A Helical Minibinder Against a Puccinia Protein

The starting design was a 68-residue, three-helix minibinder that laid its first two helices against an integrase zinc-binding domain-containing protein from Puccinia coronata f. sp. avenae. All structures and binding changes described here were computed predictions, not measurements.

Target sequence: MLHTSIVAAYDTDPFCVALKKVLSLREDSTIVDNLMFVDGQLVIPNTHSIQKNLINKEHVRLGHLGFIKTLTELHRKFFWTHMSRDVKNASKVCTTLPLTLLDH

Starting binder sequence: MKRYEKKLRIILHALVIAKIEENNGKFTEKDYKDVLDQVIEDFFIPEMTIEEFREAEEYALKLVKELA

Modelled complex:
Amino acid sequence: MLHTSIVAAYDTDPFCVALKKVLSLREDSTIVDNLMFVDGQLVIPNTHSIQKNLINKEHVRLGHLGFIKTLTELHRKFFWTHMSRDVKNASKVCTTLPLTLLDH
Amino acid sequence: MKRYEKKLRIILHALVIAKIEENNGKFTEKDYKDVLDQVIEDFFIPEMTIEEFREAEEYALKLVKELA
Repeated sequence: MLHTSIVAAYDTDPFCVALKKVLSLREDSTIVDNLMFVDGQLVIPNTHSIQKNLINKEHVRLGHLGFIKTLTELHRKFFWTHMSRDVKNASKVCTTLPLTLLDH
Repeated sequence: MKRYEKKLRIILHALVIAKIEENNGKFTEKDYKDVLDQVIEDFFIPEMTIEEFREAEEYALKLVKELA
């Protein structure tokens, strides 16, 4: 569980700082135990190690399925800016051989 | 469309605020385009239909004009 790491990193991400302000202005805000949620998705700060660890964990859990499957499952639980691009780029690093072979 | 409306509004608002604070209180035409492109990229999910995506794009355009 990454609760402490996520909460600590929110203040270092300008988007998360702004998001906290927006959620604080709303009567239906979803901040639980200092964790921010949007549409039931836990907001992950722009911390490369946290984002990469979540992507890798899901990728391994799914048996190294492609970018689309990994992104779909992560979206069930998490949200962060540039998520689609981050998942696509991480797939290249972890499973570059299959992507290279499909590059016709 | 209403399923994604609240999320889109919240995310767009945060992006606009963050951009304004980065630019010392200014929000330029480039910033407008950057926020719009970013939210559309982030809001796309593989399960979203083409029509849902188009509706979200139209709504995002309206919202950025309101918030900026």

The binder's first helix supplied most of the interface. Its I10, I11, H13, A14, L15 and I17 covered a largely nonpolar surface formed by target F15, A18, L19, V22, L23, R26, V38 and F79. Around them, binder K6 and E21 made salt bridges with target D28 and K21, and binder K7 hydrogen-bonded to target Q41. From the second helix, Q38 and D42 reached the target loop carrying T81 and H82.

Round 1 introduced Q38K, E41D and E47S, which in silico left affinity about the same. Binder position 38 gave up its hydrogen bond to target H82, suggesting that this bond mattered little. Position 41 only grazed the target before and after, and loop position 47 stayed clear of it. The starting design was kept.

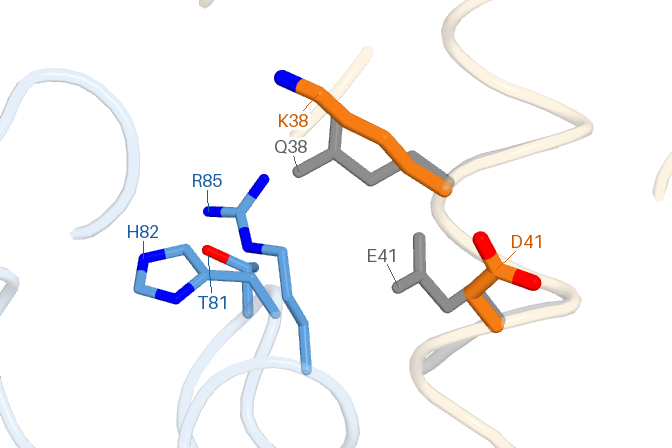
Binder E41D and Q38K near target T81, H82 and R85, with old side chains gray, new ones orange and target residues blue. The close-ups each come from a single predicted structure, whose polar contacts are dashed; the text counts only contacts that most of the models share.

In round 2, the A14F and E21A variant was predicted to perform far worse than the starting design, and it could not be placed reliably on the target. Binder A14 had nestled against target F15, A18 and L19, where a phenyl ring probably had no room. Removing the salt bridge to target K21 may have added to the cost.

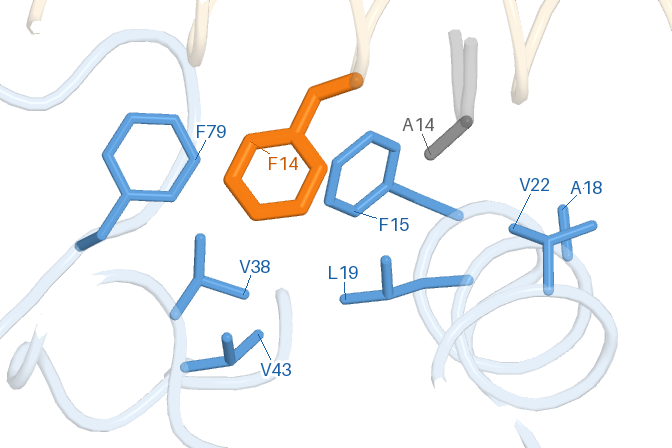
Binder A14F among target F15, A18, L19 and V22.

Round 3 paired Q38V with D42F, which seemed favorable to modelled binding. The new valine rested on target T81 instead of H82, while the phenylalanine gave up the aspartate's contacts and merely brushed target F79. Elsewhere, binder A18 met target P14, and binder E41 gained hydrogen bonds to target H75 and the backbone of M83. The benefit may thus have come from a reseating of the second helix. Both mutations were carried forward.

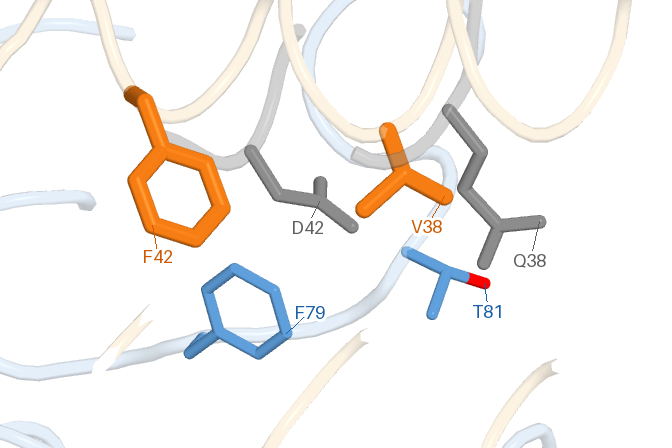
Binder D42F and Q38V beside target F79 and T81, with the old binder laid onto the new pose.

In silico, the I40Q and F44D mutations of round 4 lowered affinity sharply relative to the best design so far. Binder I40 had been peripheral, but F44 had lain against target L71 and H75. Neither replacement held a contact, and binder E41 lost its hydrogen bonds to target H75 and S84. A small, charged side chain was probably a poor substitute for a ring covering a leucine.

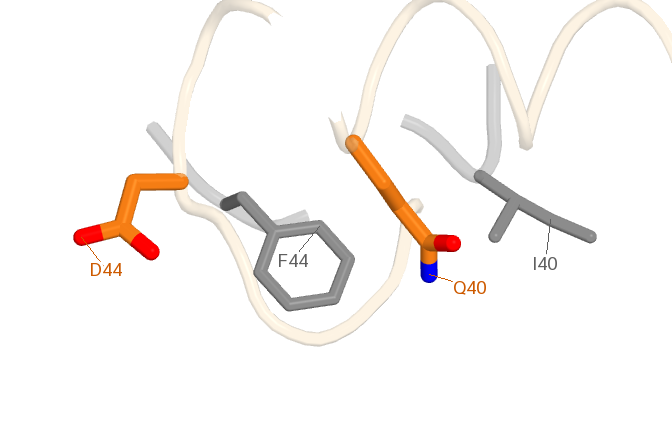
Binder F44D and I40Q, with the old binder laid onto the new pose.

Round 5's variant, with K19H, K30D and I45M, was predicted to perform better than the best design so far. Binder positions 19 and 30 stayed off the target, and M45 only skimmed target D39. New packing appeared between binder K6 and target R26, and between binder L15 and target T81, but the mutated residues' own contacts did not explain the gain. All three mutations were carried forward.

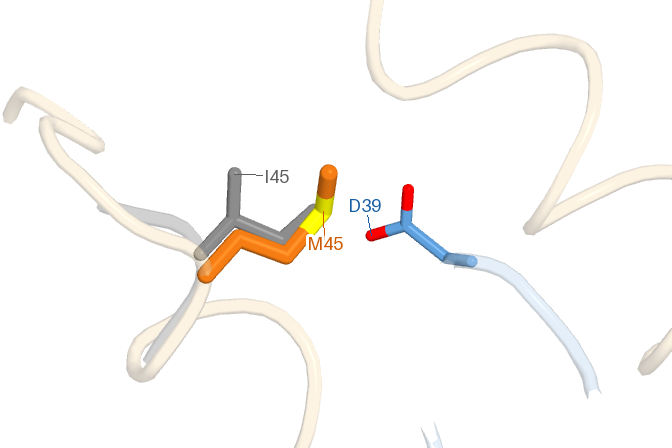
Binder I45M near target D39.

Placed in this new best design, A14S and E41I seemed strongly unfavorable to predicted binding in round 6. Serine kept the alanine's neighbors. Binder E41 had been hydrogen-bonding to target H75 and S84 and to the backbone of M83 and S84, whereas isoleucine could only pack in that site, and the binder shifted. A carboxylate can accept hydrogen bonds from side chains and backbone amides together, so its loss was a likely cause.

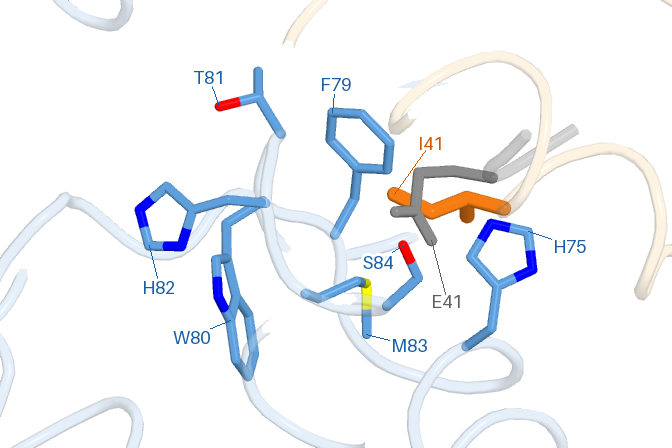
Binder E41I among target H75, F79, M83 and S84.

Round 7 combined Y32F, I50E and A60T, which lowered affinity in silico. None of these binder positions held a target contact before or after. Binder K7 lost its salt bridge to target D39, and binder E41 its bond to target H75, so the effect may have passed indirectly through the binder's fold.

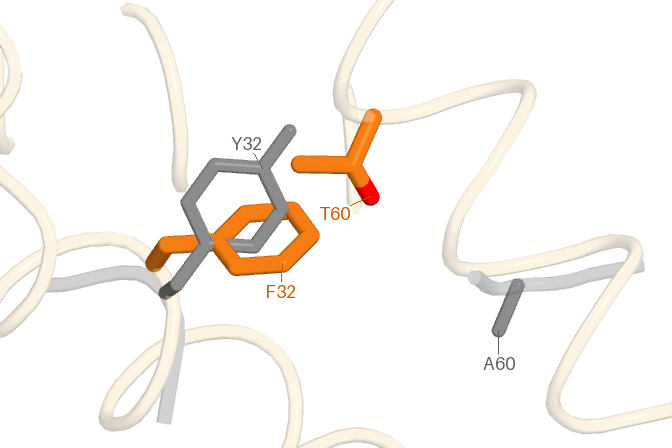
Binder Y32F and A60T, with no target residue close enough to be drawn.

In round 8, the I11W, H13S and V38T variant was computed to perform far worse than the best design so far. Tryptophan still touched target F15 and F79 but no longer target V38, hinting at a poor fit. Serine remained against target V22, while the binder's new threonine left target T81. No mutation could be blamed alone.

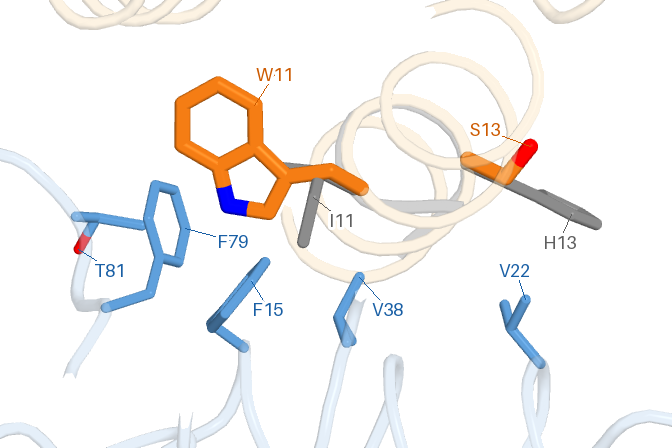
Binder I11W and H13S with target F15, V22, V38 and F79.

The round 9 pair, I10N and E41R, appeared highly unfavorable to modelled binding, and no dependable pose emerged. Asparagine put a polar amide where isoleucine had leaned on target L23 and R26. Arginine put a long, positive hydrogen-bond donor where glutamate had served as an acceptor. Either could have unseated its helix.

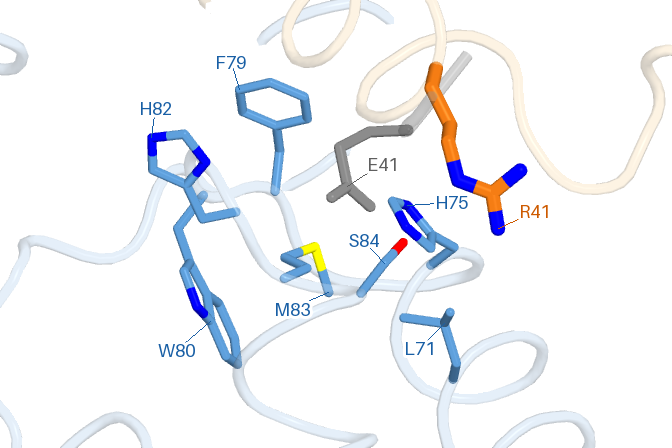
Binder E41R near target H75, M83 and S84, with the variant laid onto the earlier design's pose.

Round 10 brought H13R and E41M, which reduced affinity in silico. Arginine preserved the contact with target V22. Methionine lay along target L71, H75, M83 and S84 without the glutamate's hydrogen bonds. Its flexible chain, along with new salt bridges from binder D34 and D37 to target R85, may have offset part of the loss.

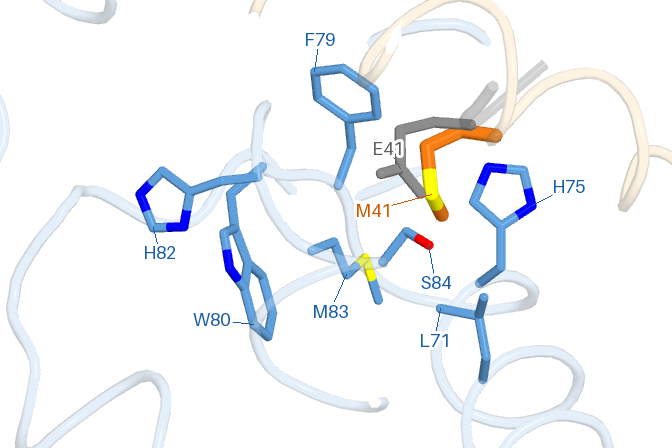
Binder E41M among target L71, H75, M83 and S84.

The E41D and F44I variant of round 11 was expected to perform far worse than the best design so far. Aspartate still bonded to target S84 and the nearby backbone but, being shorter, missed target H75. Isoleucine left target L71 and H75. E41D had been tolerated in round 1, though at that stage the glutamate had hardly engaged the target.

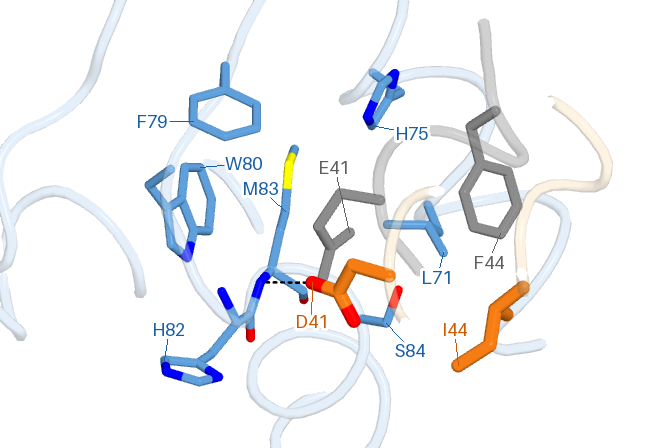
Binder E41D and F44I with target L71, H75, H82, M83 and S84.

In round 12, I17W, E22F and M45N seemed very unfavorable to predicted binding, leaving the binder's placement uncertain. Binder I17 and E22 had rested on target A18 and P14, respectively, while M45 had been marginal. Large aromatic groups may have kept the first helix from approaching closely.

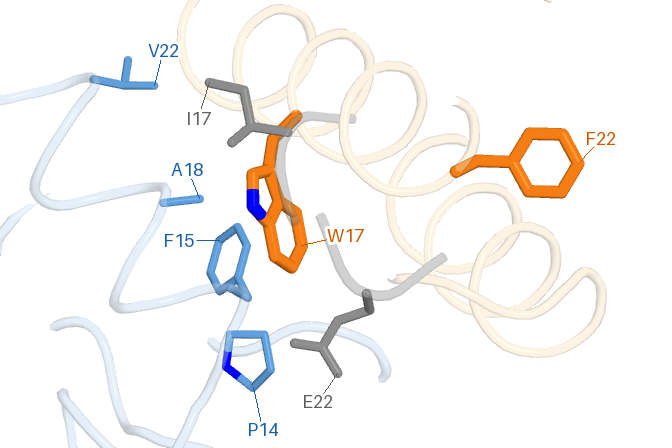
Binder I17W and E22F near target P14, F15, A18 and V22, with the variant laid onto the earlier design's pose.

In silico, round 13's I10M, D34Y and E41S lowered affinity greatly. Methionine kept target R26 but lost L23, and tyrosine gave up the aspartate's hydrogen bond to target H82. Serine made only a backbone hydrogen bond to target H75, apparently being too short to bridge across to M83 and S84.

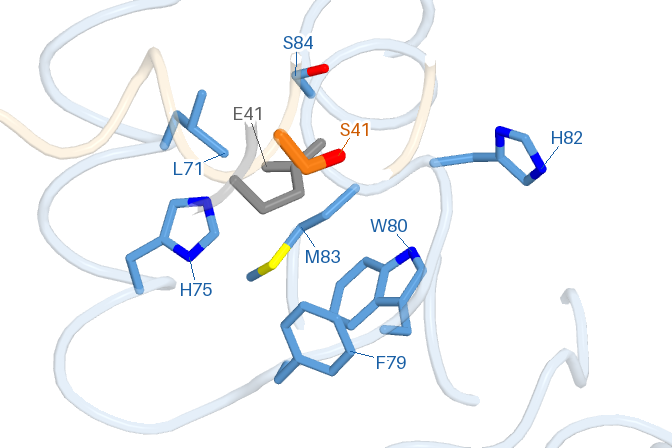
Binder E41S near target H75, M83 and S84.

Round 14's variant, carrying I17P, D37S and V38F, was predicted to fare far worse than the best design so far. Phenylalanine reached target F15, L19, F79 and T81, and binder position 37 lost only a faint contact. The first helix, however, let go of target A18, V22 and K21. Proline lacks the amide hydrogen that a helix relies on, and distortion plausibly outweighed any added packing.

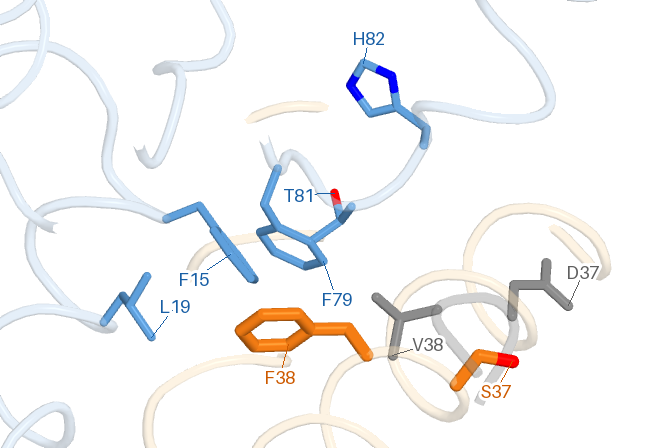
Binder V38F and D37S with target F15, L19, F79, T81 and H82.

Round 15 tried I10W, A18L and D34T, which seemed markedly unfavorable to computed binding. Tryptophan added contacts with target V22 and T30, and leucine with target F15. Yet the hydrogen bond to target H82 disappeared, as did binder K7's salt bridge to target D39. The larger side chains may have won their contacts by displacing others.

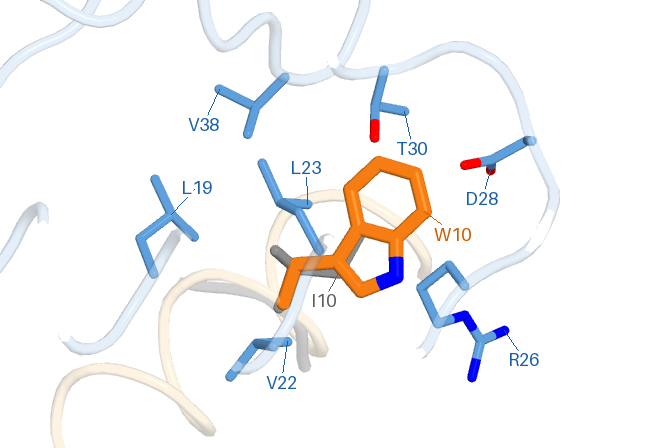
Binder I10W among target V22, L23, R26 and T30.

In round 16, K7H, E22L and E41H lowered affinity steeply in silico. Binder H7 traded the lysine's salt bridge with target D39 and hydrogen bond to target Q41 for a bond to the D39 backbone. Leucine stayed on target P14. Binder H41 held target H75 but not M83 or S84. A mostly neutral histidine probably could not fully replace either charged residue.

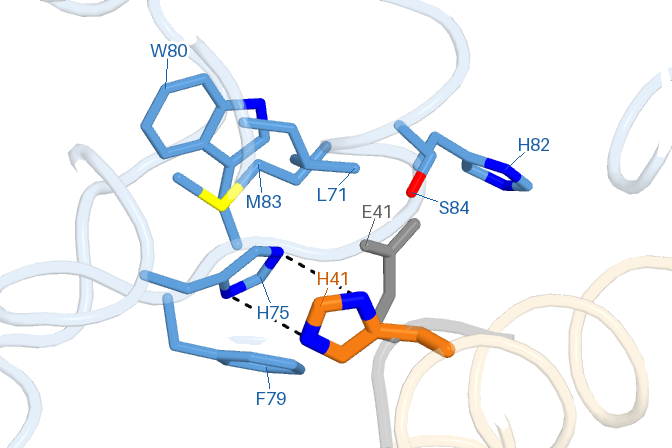
Binder E41H near target H75, M83 and S84.

The L15K and I17E variant of round 17 was modelled as performing far worse than the best design so far. Lysine kept target F15 but lost T81, and glutamate scarcely reached target A18. Both put charges against a nonpolar surface, where shedding water was likely costly.

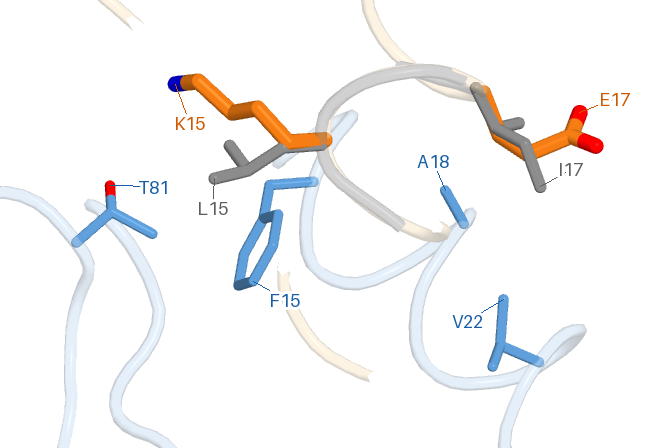
Binder L15K and I17E with target F15, A18, V22 and T81.

In round 18, I11V and H13F appeared unfavorable to predicted binding. Phenylalanine retained target V22, but the shorter valine no longer reached target V38. Tryptophan had lost that same contact, which suggested that isoleucine suited the shape of the site, although neither substitution was tested alone.

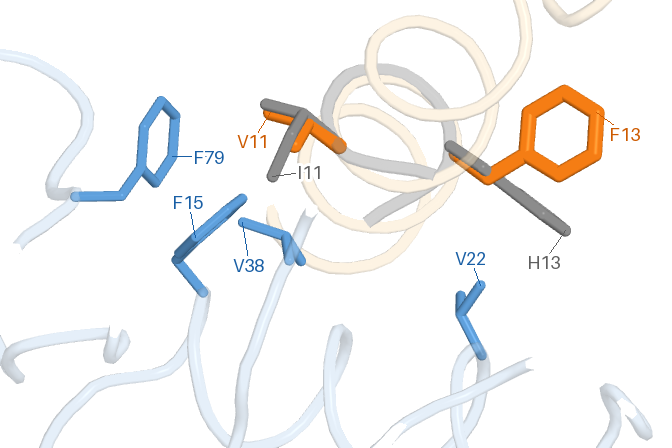
Binder I11V and H13F with target F15, V22, V38 and F79.

Round 19 combined E22A, F44E and K62Y, which in silico lowered affinity by a wide margin. Alanine lost target P14, and binder position 62 remained off the interface. Glutamate at binder position 44 abandoned target L71 and H75, as aspartate and isoleucine had, again pointing to a role for the aromatic ring.

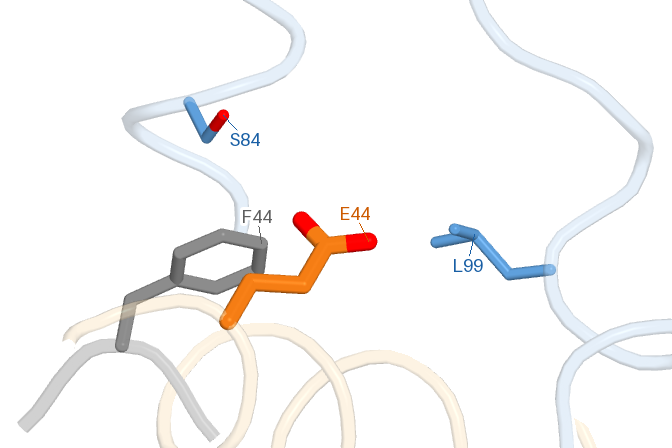
Binder F44E near target S84 and L99, with the old binder laid onto the new pose.

The best design overall was that of round 5, carrying K19H, K30D, Q38V, D42F and I45M. It was predicted to bind far better than the starting design, with a confidently modelled interface.

Final binder sequence: MKRYEKKLRIILHALVIAHIEENNGKFTEDDYKDVLDVVIEFFFMPEMTIEEFREAEEYALKLVKELA

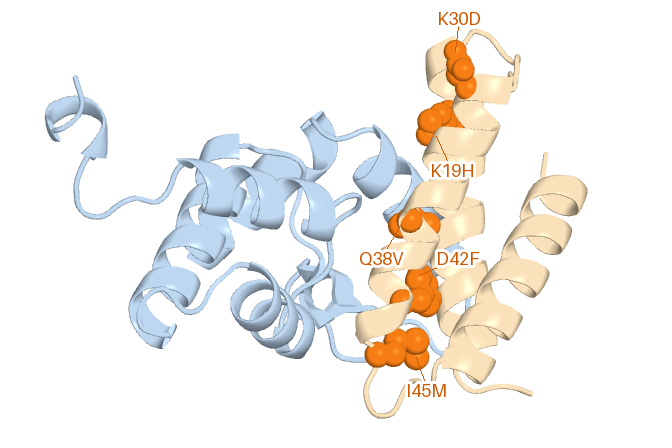
The whole final complex, with the target pale blue, the binder pale orange and side chains that differ from the start as orange spheres.

Because mutations always came in groups, the preferences of individual positions remained inferences. On the binder's first helix, the predictions favored a closely fitted nonpolar face: medium aliphatic side chains at 10, 11, 15 and 17 and alanines at 14 and 18, covering the target surface around F15, A18, L23 and F79. At its rim they favored complementary charges, with binder K6, K7 and E21 facing target D28, D39 and K21.

On the second helix, they favored valine at 38 together with phenylalanine at 42, aspartate at 34 for target H82, and above all glutamate at 41 to link target H75, M83 and S84, with phenylalanine at 44 over target L71 and H75. They argued against extra bulk or charge on the first helix's nonpolar face, proline within that helix, and giving up either the glutamate's hydrogen bonds at 41 or the ring at 44, even in exchange for new contacts elsewhere.